The target is the large ribosomal subunit protein uL29 from Chloroflexota, a small helical protein that sits on the ribosome's large subunit. The site poses a mixed chemical problem. Ile3, Ala51, Thr55, Ile62 and Leu66 offer a narrow, mostly greasy strip, but charges crowd it: Arg7 and Arg52 toward one end, Glu59 in the middle, and Asp67, Asp69 and Glu70 at the other end. A binder must cover the grease while matching each charge with its opposite. Structures and effects alike are what a prediction model expects, not measurements, and real binding may differ.

Target sequence: MNIEDVRKLNNEELLNEKESILKTIMENRFKHKSMQLSDTSQINKLRKDKARIMTVINERKIIEQLDVDEKENQDGQ

The starting binder is a 90-residue helical miniprotein. Helix 1 and helix 3 supply nearly all its modelled contacts, and it serves as the first baseline.

Starting binder: SPDFDPELWRYIESRYREIMKRAGVEVSPKMLALLKRAMKLLGAESAMQFKLFQVKLAKKGMKSEKDLDKPLDEFMAQVEKEAAAEAAAQ

Computed backbone of the complex, before any changes:
């Protein structure tokens, strides 16, 4: 899932994707330890997908916090 | 070390410029280089921590390149140290 696809998700969809990707990463770490997963490129794809999802989540949080602070302080810096 | 994703970097850079403009900080080439290096060494989460750190400094009135130079270098020193520790732990 590329960054443009992730940007189109609403906040609820984004949290669902976060939970889904974290679950898949945990399952693959277990499979890797038990030598059931041989394709390490899939692990790297999951890390990239997690990075995209978490980046969008965190960017939205920063922007929302900045908007709240500006409204509370209207004359402040 | 995390794989560098150029598409994600372009998004992070664009959002970083927007966030710094909102915080009243003019983005310098050094700041962009440090942000990118944090991402290269420890991934997108480290780049996020770098920008959050800058937002916190801006709320305290530290917005000029002179104000930020030392704190950002100290942040990056910790990033370098953590990256070296992760490499040693493989």
């Amino acid at each position: 899932m590329n960054i443009e696809d992730v940007r189109k998700l609403n906040n609820e969809e984004l949290l669902n994707e976060k939970e889904s990707i974290l679950k898949t990463i945990m399952e693959n770490r277990f499979k890797h330890k038990s030598m059931q997963l041989s394709d390490t490129s899939q692990i790297n794809k999951l890390r990239k997908d997690k990075a995209r999802i978490m980046t969008v989540i965190n960017e939205r949080k920063i922007i929302e916090q900045l908007d709240v602070d500006e409204k509370e302080n209207q004359d402040g810096q | 070390s995390p794989d560098f994703d150029p598409e994600l970097w372009r998004y992070i850079e664009s959002r970083y410029r927007e966030i710094m403009k909102r915080a009243g900080v003019e983005v310098s080439p050094k700041m962009l280089a440090l942000l990118k290096r944090a991402m290269k060494l420890l991934g997108a989460e480290s780049a996020m921590q770098f920008k959050l750190f800058q937002v916190k400094l801006a709320k305290k009135g530290m917005k000029s390149e002179k104000d930020l130079d030392k704190p950002l270098d100290e942040f990056m020193a910790q990033v370098e140290k953590e990256a070296a520790a992760e490499a040693a732990a493989q």

The first mutant had glycine in place of Ala44, on helix 3, where the alanine's small side chain brushed the target's Ala51 and Thr55. It was less likely to bind, by the model. Gly44 made no steady contact with the target. Glycine has no side chain to offer and also tends to loosen a helix, which may explain the loss. The baseline was unchanged.

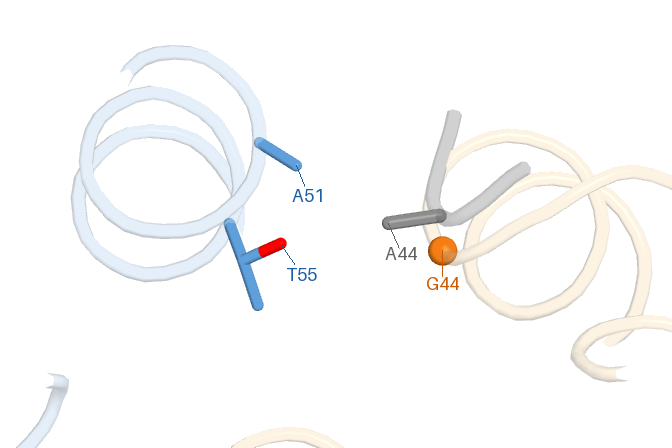
Glycine in place of Ala44, near target residues Ala51 and Thr55, with the old side chain gray, the new one orange and the target's residues blue. Throughout, dashed lines are the polar contacts of just the one model drawn; the text follows the consensus of the predictions, so the two can differ.

The next mutant carried threonine in place of Lys63, a loop residue with no steady target contact. By the model it was about as likely to bind as the baseline, which stayed in place. Thr63 also touched nothing steadily, although the binder's Ile19 gained a contact with the target's Ile63. An edit this far from the contacts probably had little to disturb.

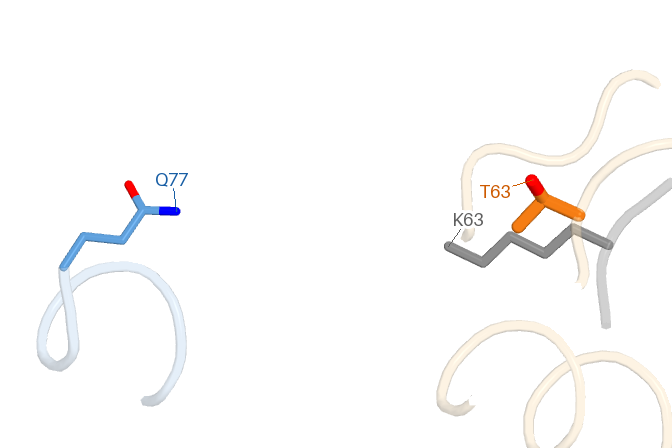
Threonine in place of Lys63, with target residue Gln77 drawn.

In helix 1, Leu8 lay against the target's Ile3, Ala51, Arg52 and Thr55. The edit was phenylalanine in place of Leu8. The model rated this mutant no more and no less likely to bind, so the baseline stood. Phe8 kept all four contacts. Around it, Ile19 and Arg22 reached Ile63, while Tyr11 lost Thr55 and Glu59, and the binder's Glu7 came near the target's Glu4, a like charge. One greasy side chain seems to have substituted adequately for another.

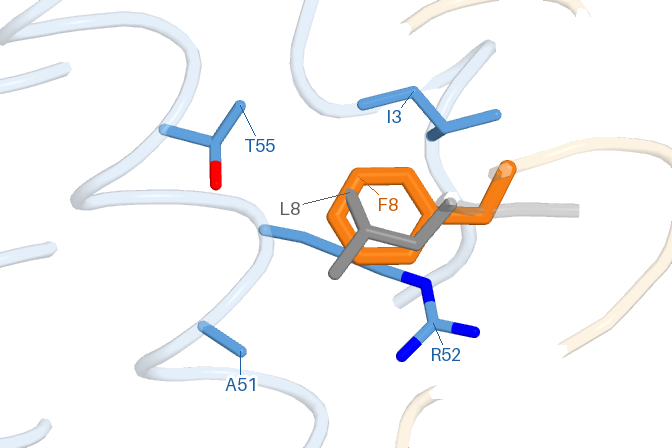
Phenylalanine in place of Leu8, with target residues Ile3, Ala51, Arg52 and Thr55.

Another mutant changed two neighbors on helix 1: arginine in place of Glu7, which touched Ile3, and arginine in place of Leu8, with the contacts just described. It was much less likely to bind, by the model, and was dropped. No dependable placement emerged, so new contacts cannot be read. Two positive charges beside the target's Arg52, one of them replacing a greasy residue, may be the trouble, but the edits cannot be separated.

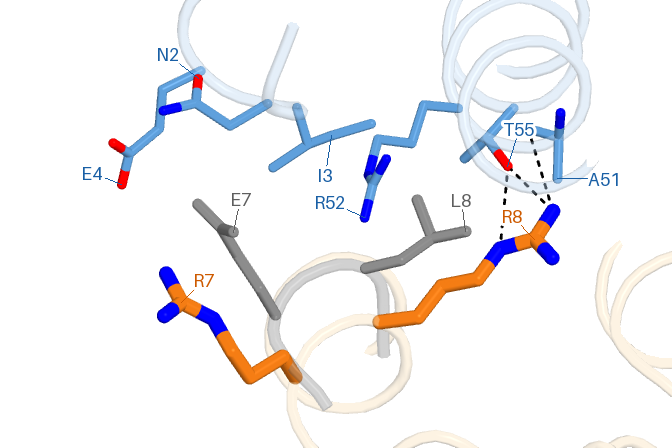
Arginine in place of Glu7 and of Leu8, with target residues Asn2, Ile3, Glu4, Ala51, Arg52 and Thr55.

Two distant edits came next: lysine in place of Leu34, a helix 2 residue without steady target contact, and tyrosine in place of Val55, a helix 3 residue resting on Leu66. This mutant was more likely to bind, by the model, and became the baseline. Lys34 still touched nothing on the target, and Tyr55 still met Leu66, while Ile19 and Lys51 lost Ile62. The contact list does not explain the gain. Tyrosine's larger surface may help, but the share owed to Lys34 is unknown.

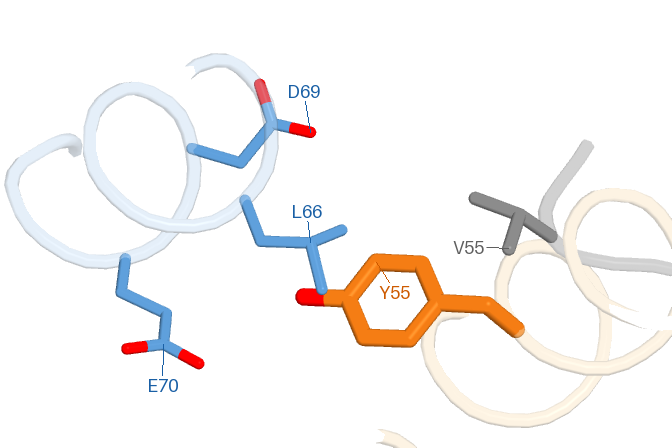
Tyrosine in place of Val55, with target residues Leu66, Asp69 and Glu70.

On this baseline, Glu7 formed a salt bridge with the target's Arg52, and Tyr55 covered Leu66. The following mutant had asparagine in place of Glu7 and arginine in place of Tyr55. By the model, binding became much less likely, and the baseline was kept. The predicted placement was not dependable. Asparagine cannot supply Glu7's charge, and arginine lacks tyrosine's aromatic ring; either loss could matter, or both.

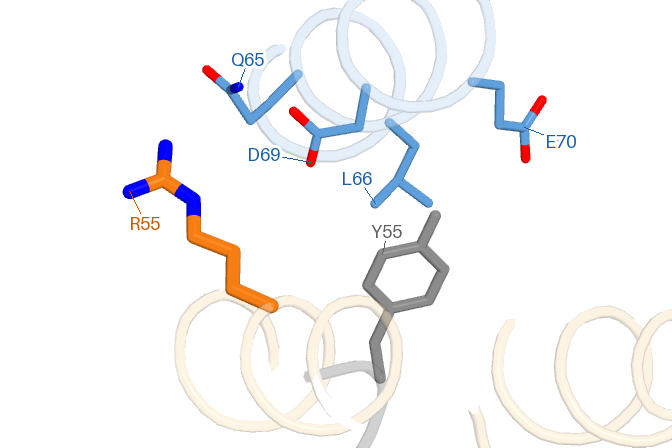
Arginine in place of Tyr55, laid onto the earlier design's pose, with target residues Gln65, Leu66, Asp69 and Glu70.

Helix 4 entered with glutamate in place of Lys66, a position without steady target contact. The mutant was much less likely to bind, by the model, so the baseline remained. Glu66 made no contact either. Elsewhere, Arg15 gained a salt bridge with Glu59 and Tyr55 a hydrogen bond to Glu70, while Tyr11 lost Val56. These changes do not account for so large a drop. The reversed charge may act within the binder or at longer range, but that is a guess.

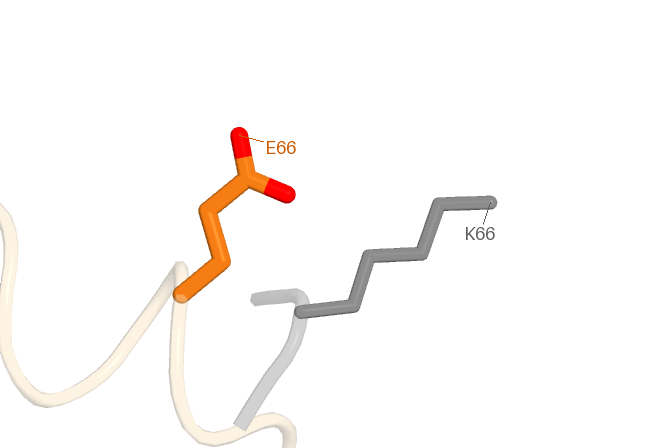
Glutamate in place of Lys66, the old binder laid onto the new pose, with no target residue close enough to be drawn.

Arg15, on helix 1, rested against the target's Glu59. The edit was glutamate in place of Arg15. By the model, this mutant was far less likely to bind, and the baseline did not move. It had no dependable placement. The likely reason is simple: a negative side chain would face the target's negative Glu59.

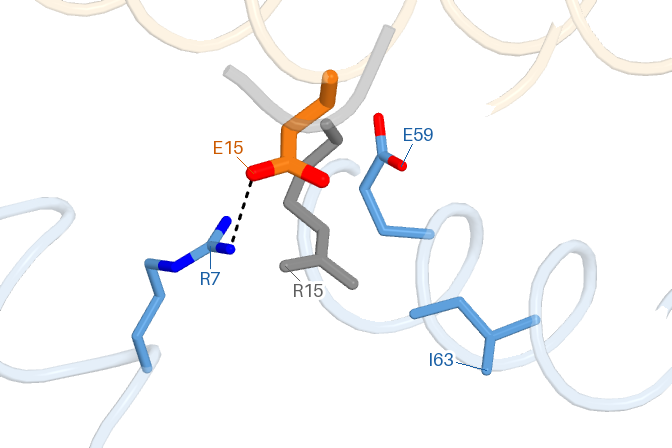
Glutamate in place of Arg15, with target residues Arg7, Glu59 and Ile63.

Leu52, on helix 3, had touched Ile62 in the starting design but had no steady target contact in the current baseline. The edit was tryptophan in place of Leu52. The model found this mutant more likely to bind, and it became the baseline. Trp52 lay against Lys61, Ile62 and Gln65. Leu8 also touched Ile3 again, Ile19 regained Ile62, and Tyr55 formed a hydrogen bond to Asp69. A large aromatic side chain probably covers surface that leucine left open.

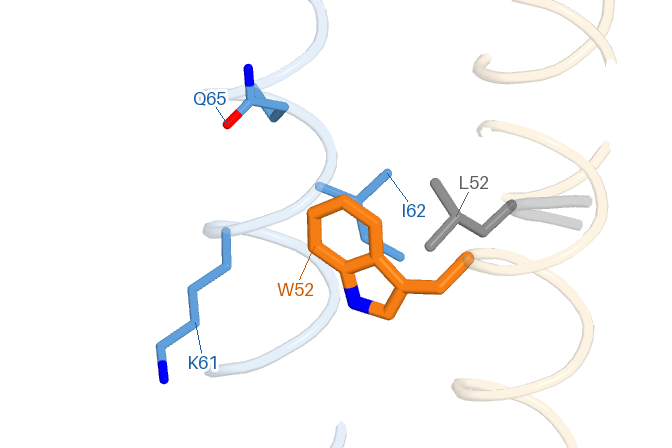
Tryptophan in place of Leu52, with target residues Lys61, Ile62 and Gln65.

The next mutant paired lysine in place of Arg37, a helix 2 residue with no steady target contact, with glutamine in place of Trp52 and its three contacts. It was much less likely to bind, by the model, and was not carried forward. Again there was no dependable placement. Glutamine is smaller and polar, so losing the aromatic surface is a plausible cause, though the Arg37 edit was never isolated.

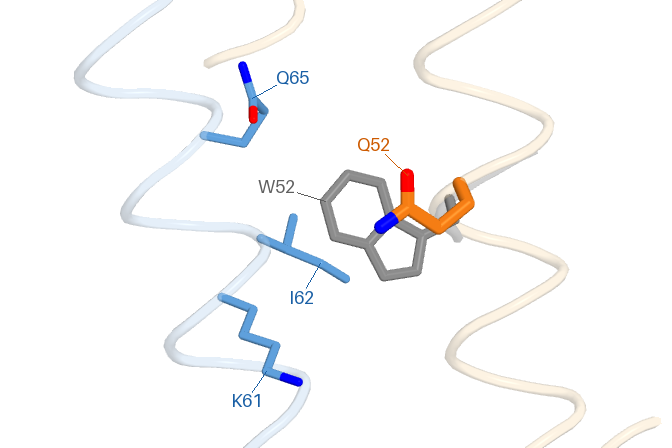
Glutamine in place of Trp52, laid onto the earlier design's pose, with target residues Lys61, Ile62 and Gln65.

Beside it on helix 3, Lys51 formed a salt bridge with Glu59 and rested on Ile62. The edit was isoleucine in place of Lys51. By the model, the mutant was more likely to bind, making it the baseline. Ile51 kept Ile62 but gave up the salt bridge. Arg15 now paired with Glu59, Tyr11 gave it a hydrogen bond, and Tyr55 touched Ile62; Leu8 lost Ile3 and Arg15 lost Ile63. Isoleucine suits a greasy neighbor, and other residues appear to satisfy Glu59.

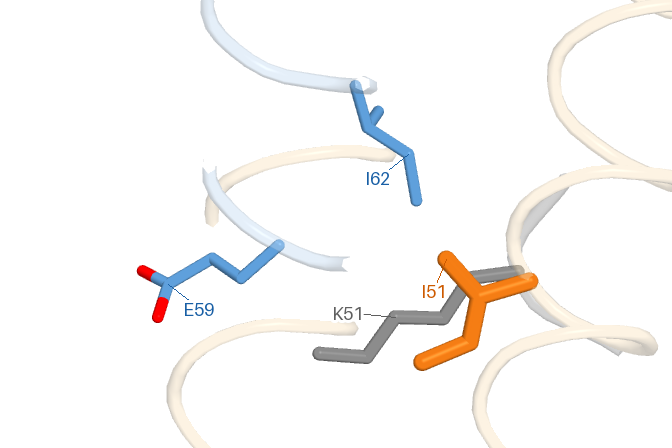
Isoleucine in place of Lys51, with target residues Glu59 and Ile62.

Two helix 1 residues changed together in the next mutant: histidine in place of Ile12, which touched Thr55, and tryptophan in place of Arg22, which lay on Leu66 and formed salt bridges with Asp67 and Glu70. Binding was much less likely, by the model, and the baseline held. No dependable placement was found. Tryptophan cannot replace arginine's positive charge near the acidic residues, but the histidine may share the blame.

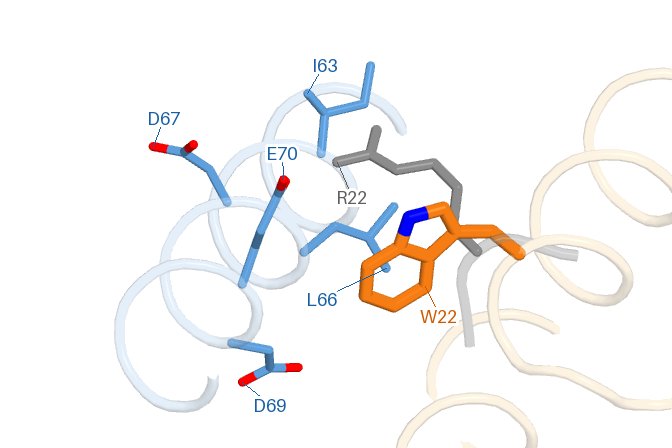
Tryptophan in place of Arg22, with target residues Ile63, Leu66, Asp67, Asp69 and Glu70.

Tyr11, on helix 1, met the target's Ile3, Arg7, Thr55 and Glu59, with a hydrogen bond to Glu59. The edit was methionine in place of Tyr11. The model made this mutant far less likely to bind, leaving the baseline as it was. Met11 kept only Ile3 and Arg7, and Tyr55 lost Ile62 and its hydrogen bond to the backbone of Gln65. Methionine is greasy but has neither an aromatic ring nor a hydroxyl, and this mutant alone cannot say which matters more.

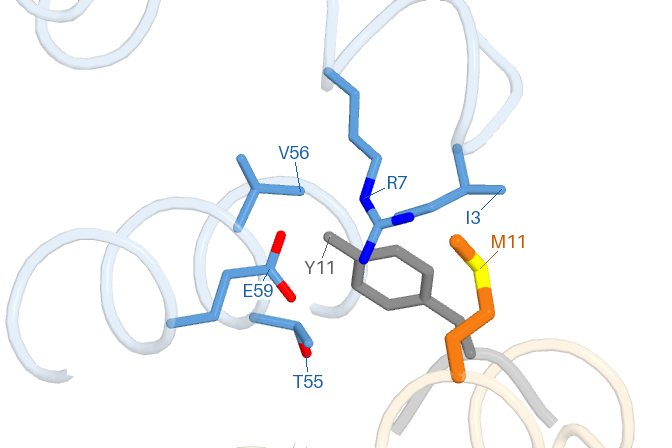
Methionine in place of Tyr11, with target residues Ile3, Arg7, Thr55, Val56 and Glu59.

Leu8 returned with a different edit, aspartate in place of Leu8, which now touched Ala51, Arg52 and Thr55. This mutant was less likely to bind, by the model, and the baseline was kept. Asp8 formed a salt bridge with Arg52 but lost Ala51 and Thr55, and Tyr55 lost its bond to the backbone of Gln65. The new charge pair apparently did not repay the lost greasy contact.

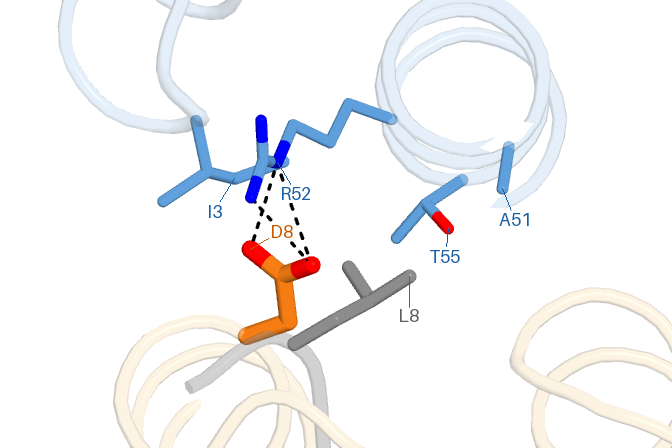
Aspartate in place of Leu8, with target residues Ile3, Ala51, Arg52 and Thr55.

Two helix 1 residues without steady target contact came next: glutamine in place of Arg17 and alanine in place of Glu18. By the model, binding was about as likely as before, and the baseline was retained. Neither new residue touched the target steadily. One positive and one negative charge were removed, so the overall charge hardly changed, which fits the flat result.

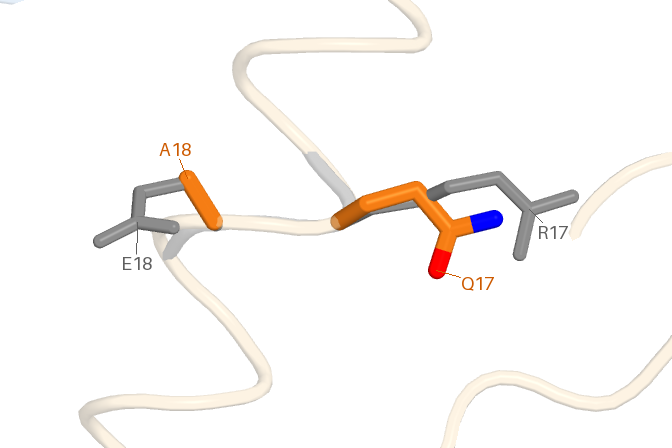
Glutamine in place of Arg17 and alanine in place of Glu18, with no target residue close enough to be drawn.

The next mutant combined phenylalanine in place of Leu8 with alanine in place of Lys59, a helix 3 residue that formed a salt bridge with Asp69. It was less likely to bind, by the model, and did not replace the baseline. Phe8 kept Ala51, Arg52 and Thr55, while Ala59 only brushed Asp69. Tyr11 lost its packing against Glu59, and Tyr55 lost Ile62 and the backbone of Gln65. Since phenylalanine alone at position 8 had been tolerated on an earlier baseline, the missing lysine charge is the likelier cause, though not a proven one.

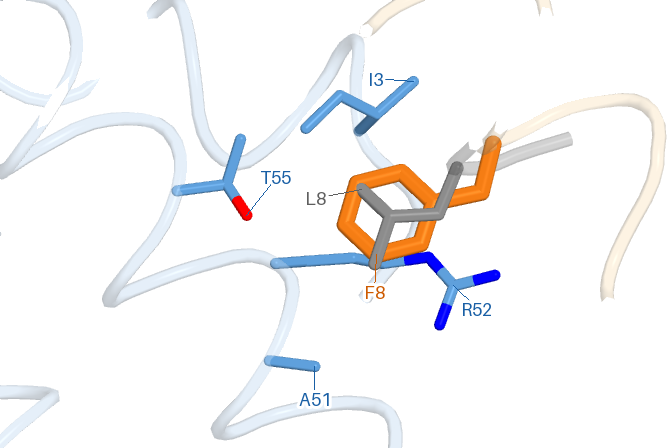
Phenylalanine in place of Leu8, with target residues Ile3, Ala51, Arg52 and Thr55.

On helix 3, Glu45 just grazed Asn58. The edit was aspartate in place of Glu45. The model saw no real change in the likelihood of binding, so the baseline stayed. Asp45 made only glancing contact with Met54 and Asn58. The charge was the same and the contact slight in both cases.

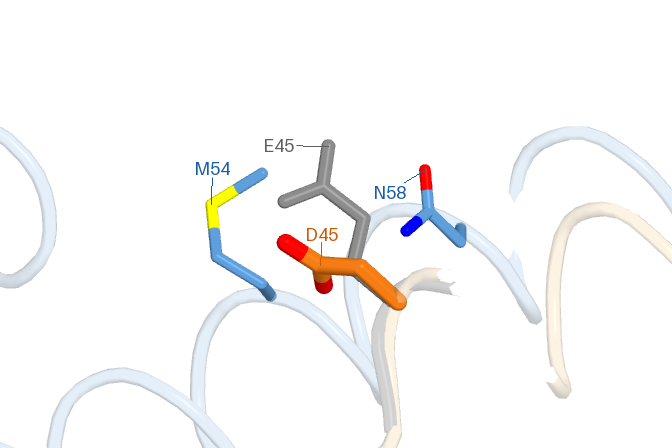
Aspartate in place of Glu45, with target residues Met54 and Asn58.

Another mutant had valine in place of Asp3, a loop residue without steady target contact, and phenylalanine in place of Tyr11, with its four contacts and hydrogen bond to Glu59. It was about as likely to bind, by the model, and the baseline stood. Phe11 kept Ile3, Arg7 and Thr55, gained Val56 and lost Glu59; Tyr55 lost Ile62. Compared with methionine, this suggests that the aromatic ring matters more than the hydroxyl, unless Val3 masked a cost.

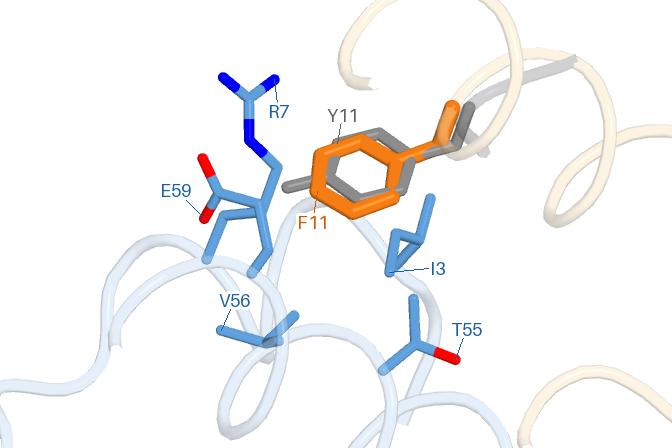
Phenylalanine in place of Tyr11, with target residues Ile3, Arg7, Thr55, Val56 and Glu59.

Arg15, which now both touched Glu59 and formed a salt bridge with it, received a second edit: asparagine in place of Arg15. The mutant was less likely to bind, by the model, and the baseline was not replaced. Asn15 still touched Glu59 and formed a hydrogen bond to it, but Tyr55 lost Ile62 and the backbone of Gln65. A neutral side chain probably answers Glu59 less well than a positive one.

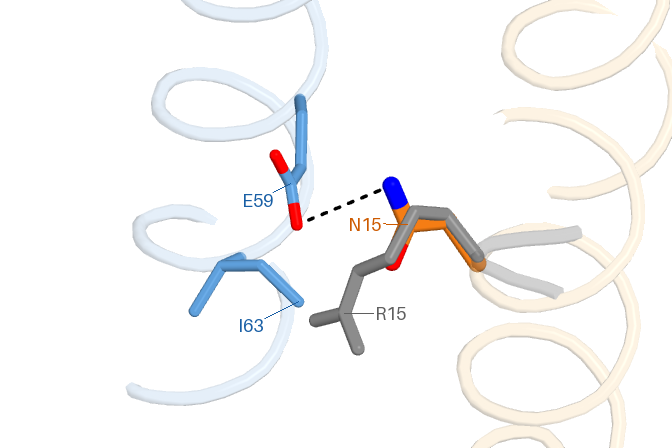
Asparagine in place of Arg15, with target residues Glu59 and Ile63.

The best design overall was therefore the baseline established by isoleucine at position 51. It differs from the start by Lys34, Ile51, Trp52 and Tyr55, and was much more likely to bind than the start, by the model.

Final binder: SPDFDPELWRYIESRYREIMKRAGVEVSPKMLAKLKRAMKLLGAESAMQFIWFQYKLAKKGMKSEKDLDKPLDEFMAQVEKEAAAEAAAQ

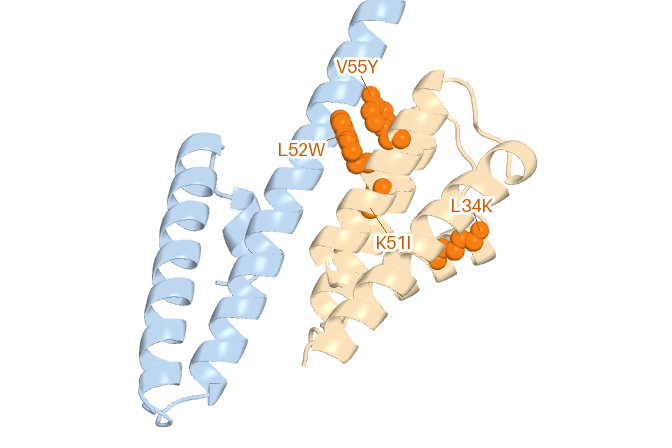
The whole final complex, with the target pale blue, the binder pale orange and the side chains that differ from the start shown as orange spheres.

What the predictions favor is a binder that puts grease on grease and answers each charge at the edges. On helix 1, position 8 wants a greasy side chain against Ala51 and Thr55: leucine and phenylalanine served, whereas aspartate did not, even with a salt bridge to Arg52. Position 11 wants an aromatic ring, and position 15 a positive charge for Glu59. Arg22 and Lys59 appear to do the same for the acidic end, around Asp67, Asp69 and Glu70, though both were changed only alongside other residues.

On helix 3, the predictions favor isoleucine at 51 and tryptophan at 52, around Ile62. Tyrosine at 55 looks favorable beside Leu66, but it arrived together with Lys34. Ala44 is better not cut back to glycine. What to avoid is negative charge facing Glu59, and polar or charged replacements on the greasy strip. Positions away from the target are often forgiving, as at 63 and at 17 with 18, but Lys66 warns that lack of contact does not guarantee freedom to change.